The target is a DUF5071 domain-containing protein from Bacteroidota. Its site is largely helical, with adjoining loops, and mixes hydrophobic surface with polar and acidic side chains.

Target sequence: MQPQLPKHKGDLEAIADLKNYSYEQVKPIVPELLTWLQDLNWPVAGPIALYLQSIAKHITDDIIAILRGQDEVWKYWLVLVFGTNATAPIDPKLLAEFKRIATQPTKAEIAEETQELALEVIKKTKT

Starting nanobody: EVQLVESGGGLVQAGGSLRLSCVASGIIIELTIMAWYRQPPGNERDWVATIAGDATRYADSVKGRFTVSRDNAKNTLYLQMNSLEPEDTATYYCWDTYRSIWGQGTLVTVSS

In silico complex, binder last:
Amino acid sequence: MQPQLPKHKGDLEAIADLKNYSYEQVKPIVPELLTWLQDLNWPVAGPIALYLQSIAKHITDDIIAILRGQDEVWKYWLVLVFGTNATAPIDPKLLAEFKRIATQPTKAEIAEETQELALEVIKKTKT
Amino acid sequence: EVQLVESGGGLVQAGGSLRLSCVASGIIIELTIMAWYRQPPGNERDWVATIAGDATRYADSVKGRFTVSRDNAKNTLYLQMNSLEPEDTATYYCWDTYRSIWGQGTLVTVSS
């Protein structure tokens, strides 16, 4: 079976088997899977985030590209999932981007409270 | 099997306080993203608060009045609601974001 994308924000059936796929099987659709994390209040977003977290080491560059972009809400949710809720050691490249947000935030990153979140990630990784 | 059970709702006068509880089983709430939502009578379900690790975030309408917290030893999520207003009247739900699972809800009624 090939991995499927949701057809809408509530399409839990389409992604029910997502957890069973390897990175190599989802690699072509990772950028689109990441778009579903733009609002973690969407029913499909949490399950997709949980899966993407399990392959986080393979998708570091995809995450960083979003963190350097213009969608401030999307950036907040990515720091929450891959930083605050990380279940494995954070890739050094990704951690460096979290440190940049924590210590040299943009005005938008402050306003969205993303700096606050990145500071908690840095604190957690020191202890 | 994941189960979320809310409690602590009831009737309270405006200006009063309530503390809601959500007891979880089948998951470890410390390891997920938990949220509170509320559904006013005849209206859509609205986001109230989110907690993940030590990070908390609140809807503008409840900032400074509501506090989300958890007790990891009891696997229980809390919502402390202070300075309650009639507009806070709703059924309150806890939600496991990663699993997209709701509790059954607990009714809060705030009278004038």

Every structure and outcome here reflects a computational view of the interface, not a laboratory measurement. Replaced residues belong to the nanobody, and the residues they touch belong to the target.

## Variant 1

Methionine stands in place of Ala52, leucine of Tyr98 and tryptophan of Ser100. Originally, Ala52 in CDR2 contacts Leu80. In CDR3, Tyr98 covers Gly46, Ala49 and Leu50 and hydrogen-bonds to Gln53, while Ser100 meets Leu12 and Pro47 and bonds to the Pro43 backbone. Predicted binding comes out far weaker than for the starting design, the first incumbent. No reliable pose emerges, and no single replacement can be blamed.

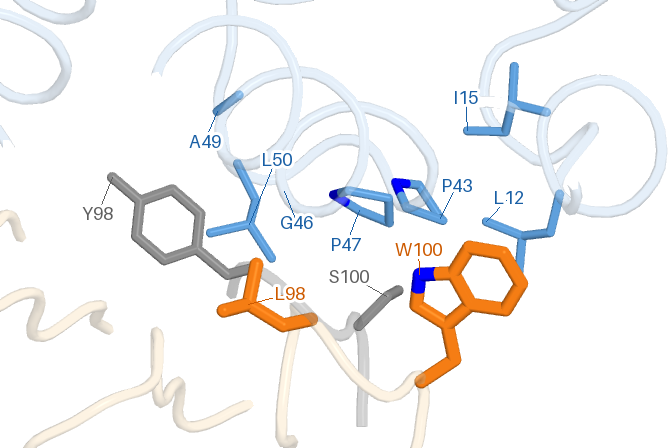
Leucine in place of Tyr98 and tryptophan of Ser100 (old gray, new orange), near target Leu12, Pro47 and Leu50 (blue). Throughout, dashed lines are the polar contacts of just the one model drawn; the text goes by what most predictions agree on, which may be fewer bonds.

## Variant 2

Isoleucine goes in place of CDR1 Thr32, which grazes Asn85, with tryptophan and tyrosine in place of the hydrogen-bonding Tyr98 and Ser100. The modelled complex forms far less readily. Its geometry is uncertain, but larger rings may crowd CDR3.

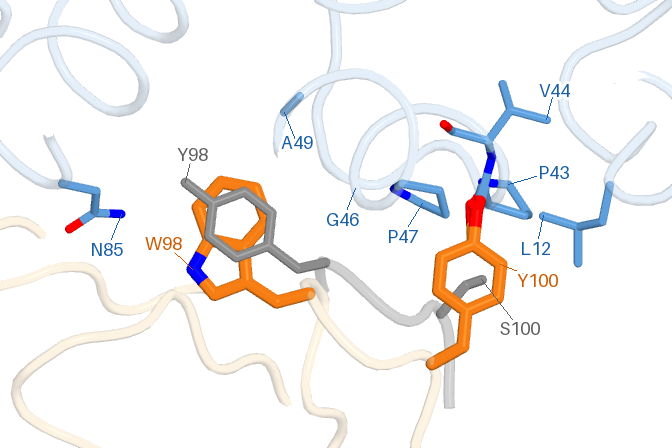
Trp98 and Tyr100 near target Pro43, Pro47 and Ala49.

## Variant 3

CDR1 takes serine in place of Leu31, leucine of Thr32 and tyrosine of Ile33. Leu31 and Thr32 brush Asn85, and Ile33 rests against Leu80. The predicted interaction loses much strength. No dependable placement results; tyrosine may be too bulky beside Leu80.

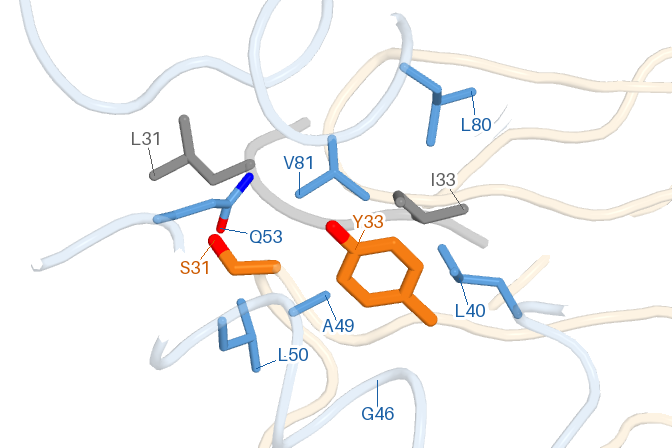
Tyr33 and Ser31 with target Leu50, Leu80 and Val81.

## Variant 4

The sole replacement is arginine in place of Tyr98, the partner of Leu50 and Gln53. Computed binding comes out far weaker. The pose is unresolved, plausibly because a flexible, charged chain cannot reproduce the ring's packing.

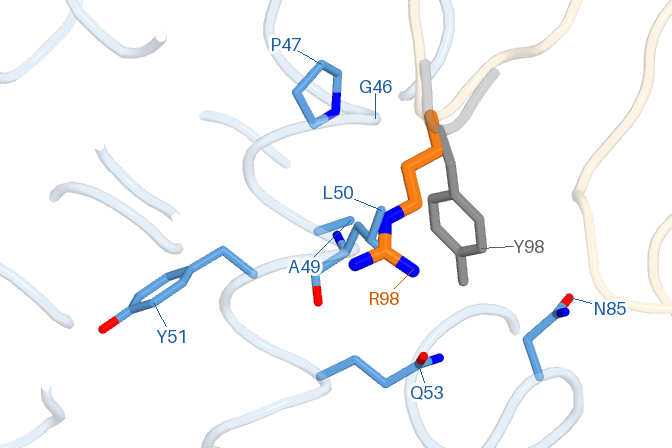
Arg98 overlaid on the earlier pose, near target Leu50 and Gln53.

## Variant 5

CDR3 receives isoleucine in place of Thr97, which lies against Leu40. The modelled complex forms more readily, and this variant becomes the incumbent. Ile97 keeps that contact, and its nonpolar branch probably suits leucine better than a hydroxyl does.

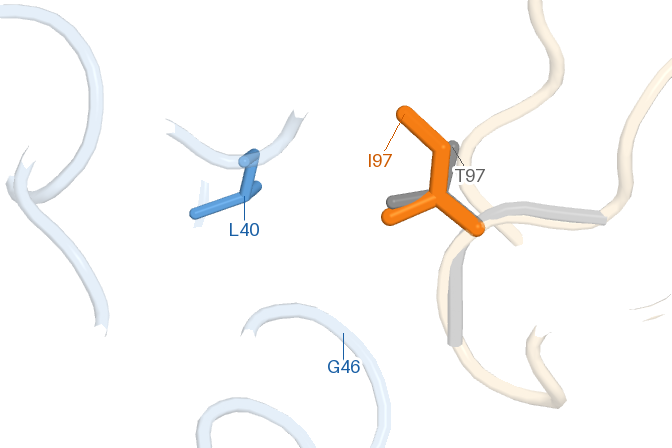
Ile97 beside target Leu40 and Gly46.

## Variant 6

Tyrosine stands in place of CDR2 Ala55, which skims Leu80, Thr84 and Leu117, and histidine in place of Tyr98, which now also bonds to Asn85. The predicted interaction loses considerable strength. No trustworthy pose remains; histidine may be too short to reach tyrosine's partners.

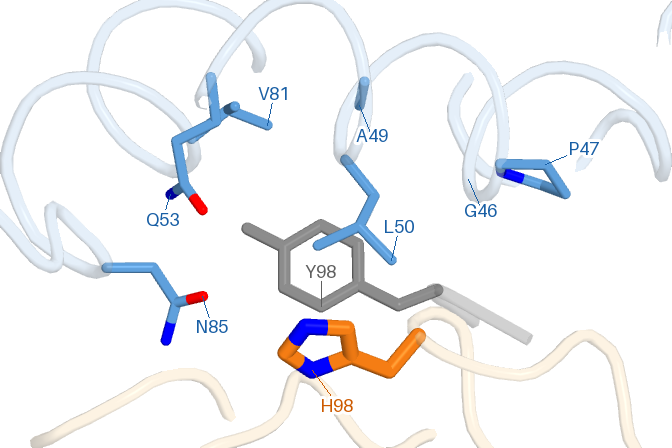
His98 overlaid on the earlier pose, near target Gln53 and Asn85.

## Variant 7

Tyrosine in place of the lightly engaged Ala55 recurs, with valine in place of CDR2 Arg57, which leans on Tyr76 and pairs with Glu112. Computed binding comes out far weaker. The arrangement is uncertain, though valine cannot supply that salt bridge.

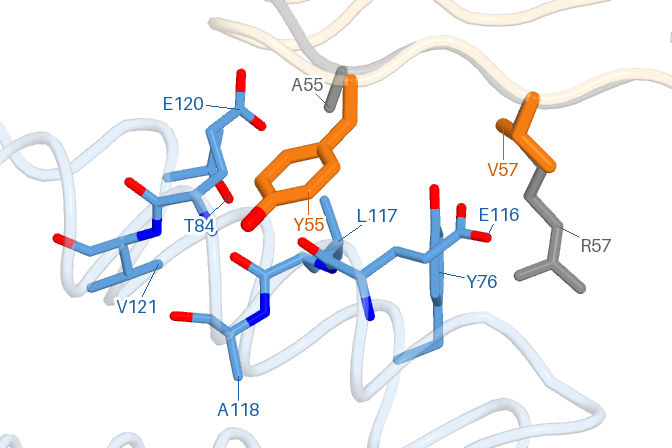
Tyr55 and Val57 overlaid on the earlier pose, near target Tyr76 and Glu120.

## Variant 8

Aspartate goes in place of Ser100, which contacts Leu12, Pro47 and the Pro43 backbone. The modelled complex forms far less readily. It lacks a settled pose, perhaps because in this design a carboxylate substitutes poorly for a hydrogen-bond donor.

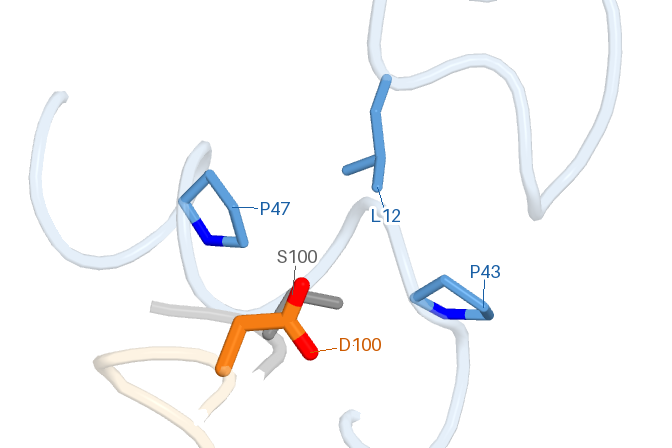
Asp100 near target Leu12, Pro43 and Pro47.

## Variant 9

Aspartate in place of Ser100 returns, with glycine in place of Ala52, beside Leu80, and lysine in place of Arg57, the partner of Glu112. The predicted interaction gains strength, and all three are carried forward. Lys57 keeps the Tyr76 contact and salt bridge, while Gly52 and Asp100 only graze the target. These contacts explain neither the gain nor why aspartate is now tolerated.

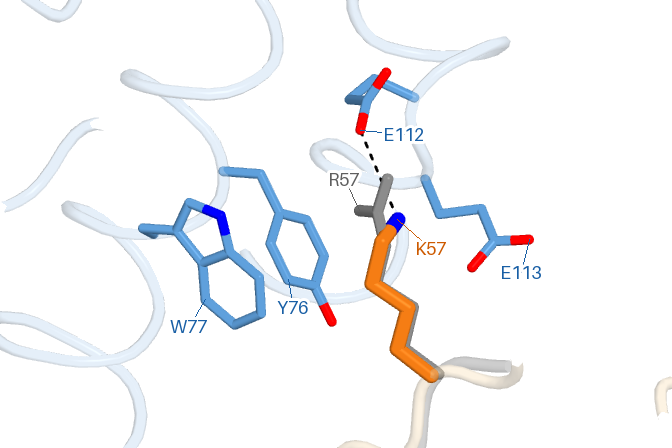
Lys57 with target Tyr76 and Glu112.

## Variant 10

Tyrosine stands in place of Ile97, next to Leu40, and methionine in place of Tyr98, which bonds to Gln53 and Asn85. Computed binding comes out far weaker. No reliable pose is found; losing the hydroxyl at 98 may contribute.

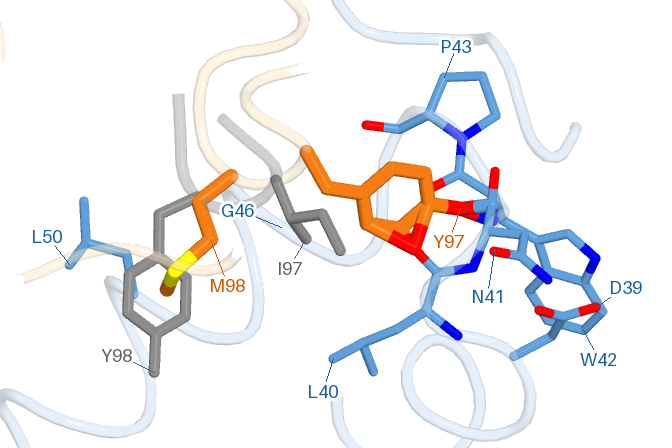
Tyr97 and Met98 near target Leu40, Gly46 and Leu50.

## Variant 11

CDR2 takes aspartate in place of Thr50, which lightly touches Asn41 and Trp77. The modelled complex forms far less readily. Asp50 brushes Tyr76 and Trp77, probably leaving its charge uncompensated among aromatic rings.

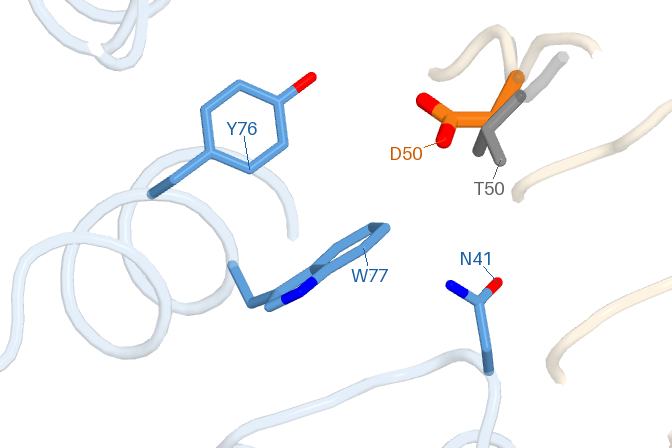
Asp50 near target Asn41, Tyr76 and Trp77.

## Variant 12

Leucine goes in place of CDR1 Ile29, which has no persistent contact, and serine in place of Ala55, which now also skims Glu120. The predicted interaction gains strength, giving a new incumbent. Ser55 hydrogen-bonds to Glu120 through both backbone and side chain, while Leu29 stays unengaged. These bonds may help, although neither replacement is tested alone.

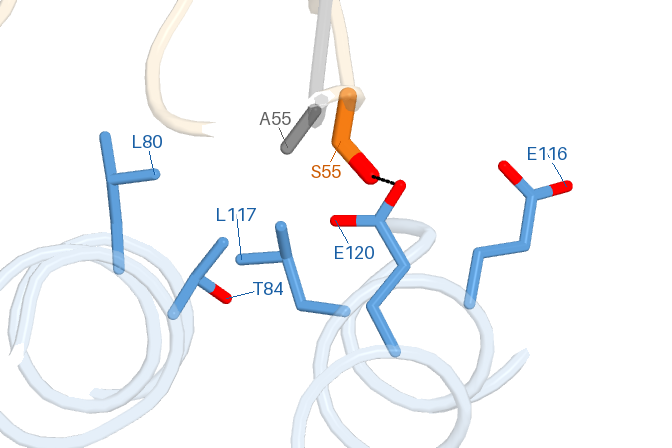
Ser55 near target Leu117 and Glu120.

## Variant 13

Valine stands in place of Leu31, which grazes Asn85, and arginine in place of Asp100, which grazes Leu12 and Pro43. Computed binding comes out far weaker. Arg100 fits against Leu12, Pro43 and Pro47 and bonds to the Pro43 backbone. However, nanobody Lys63 loses its Glu113 salt bridge, Trp95 its Asn41 contact and Tyr98 its Asn85 hydrogen bond, suggesting a local gain at wider cost.

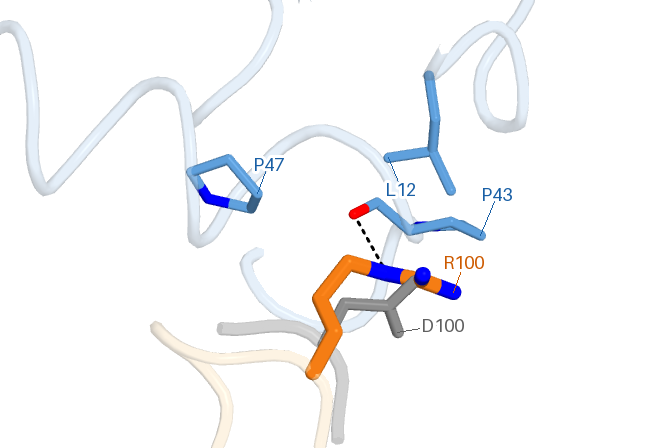
Arg100 with target Leu12, Pro43 and Pro47.

## Variant 14

Histidine goes in place of Leu31, near Asn85, and glutamine in place of Ile97, now loosely touching Leu40, Gly46 and Pro47. The modelled complex forms far less readily. His31 meets Thr84 and bonds through its backbone to Asn85, and Gln97 bonds to the Leu40 and Trp42 backbone. These added contacts do not explain the loss.

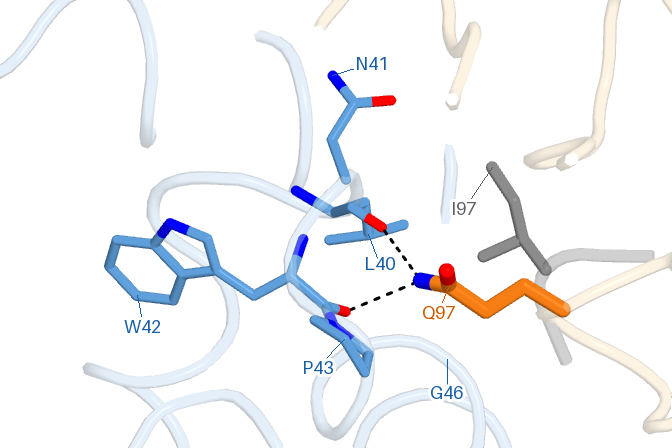
Gln97 near target Leu40 and Trp42.

## Variant 15

Proline stands in place of both CDR1 Glu30, which brushes Asn85, and Tyr98, which bonds to it. Methionine goes in place of CDR2 Asp54, near the similarly charged Glu120. The predicted interaction loses much strength. The pose is undetermined, and losing the aromatic ring may mask any relief of repulsion.

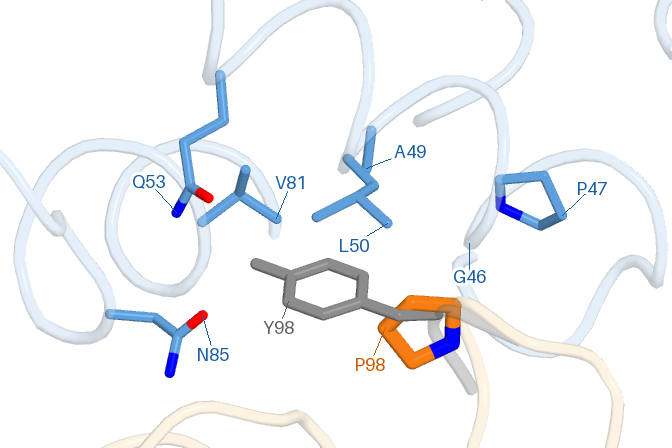
Pro98 overlaid on the earlier pose, near target Leu50 and Gln53.

## Variant 16

Starting residues return: alanine in place of Gly52 and Ser55, and serine in place of Asp100. Of the outgoing residues, only Ser55 engages firmly, with Glu120. Computed binding comes out weaker. Ala52 regains Leu80 and Ser100 its Pro43 bond, and nanobody Lys57 pairs with Glu113. Losing the Glu120 bonds and nanobody Trp95's contact with Asn41 may outweigh these gains.

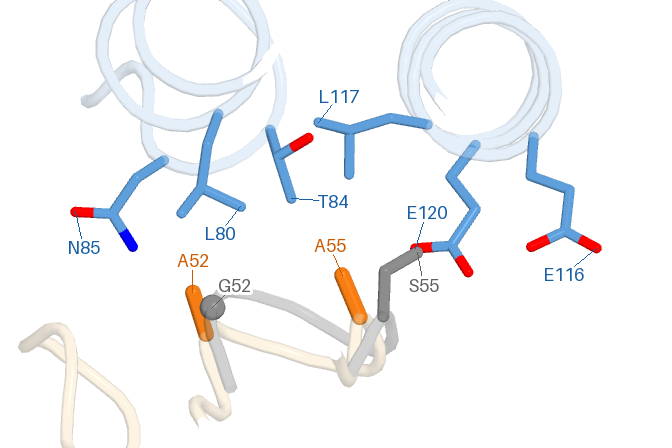
Ala52 and Ala55 near target Leu80 and Glu120.

## Variant 17

Threonine goes in place of Gly52, which skims Leu80, Thr84 and Glu120. The modelled complex forms far less readily. No clear pose emerges, and there may be too little room for a branched side chain.

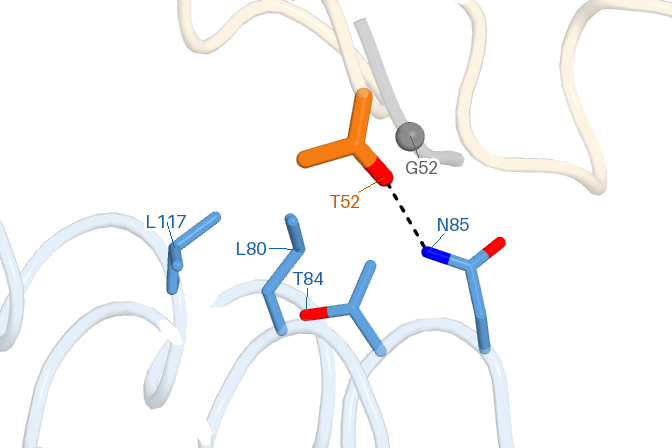
Thr52 near target Leu80 and Thr84.

## Variant 18

Glycine stands in place of Leu31, alanine of CDR2 Gly53 and lysine of Tyr98. Leu31 and Gly53 graze Asn85, to which Tyr98 bonds. The predicted interaction loses much strength. Placement is unreliable, as in every variant lacking Tyr98.

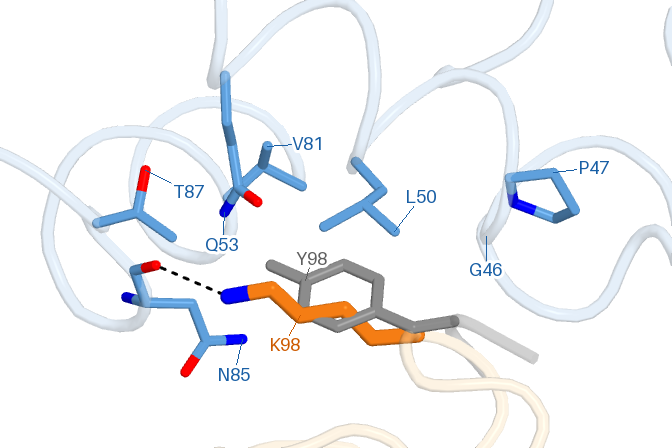
Lys98 overlaid on the earlier pose, near target Gln53 and Asn85.

## What the predictions favor

Variant 12 is the best overall, with a confidently modelled interface and far stronger predicted binding than the start. It carries Leu29, Gly52, Ser55, Lys57, Ile97 and Asp100.

Final sequence: EVQLVESGGGLVQAGGSLRLSCVASGIILELTIMAWYRQPPGNERDWVATIGGDSTKYADSVKGRFTVSRDNAKNTLYLQMNSLEPEDTATYYCWDIYRDIWGQGTLVTVSS

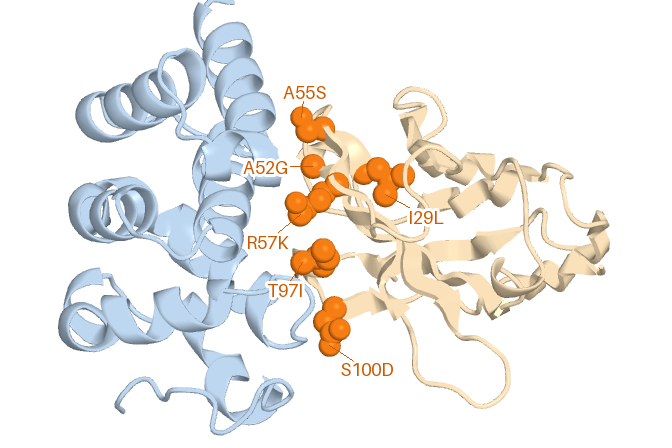
The final complex, with the target pale blue, the nanobody pale orange and its changed side chains as orange spheres.

The predictions favor tyrosine at nanobody position 98, covering target Gly46, Ala49 and Leu50 while bonding to Gln53 and Asn85. The target's acidic patch appears to suit positive residues at 57 and framework position 63, facing Glu112 and Glu113, and a small hydrogen-bond donor at 55, facing Glu120. Aliphatic residues at 33 and 97 suit target Leu80 and Leu40, while nanobody Tyr37, Trp47 and Trp95 surround target Asn41.

The predictions disfavor replacing Tyr98, adding negative charge at 50 or branching at 52. Position 100 depends on context, although every variant with a large residue there fares poorly, always alongside other replacements. Extra hydrogen bonds alone do not ensure stronger predicted binding.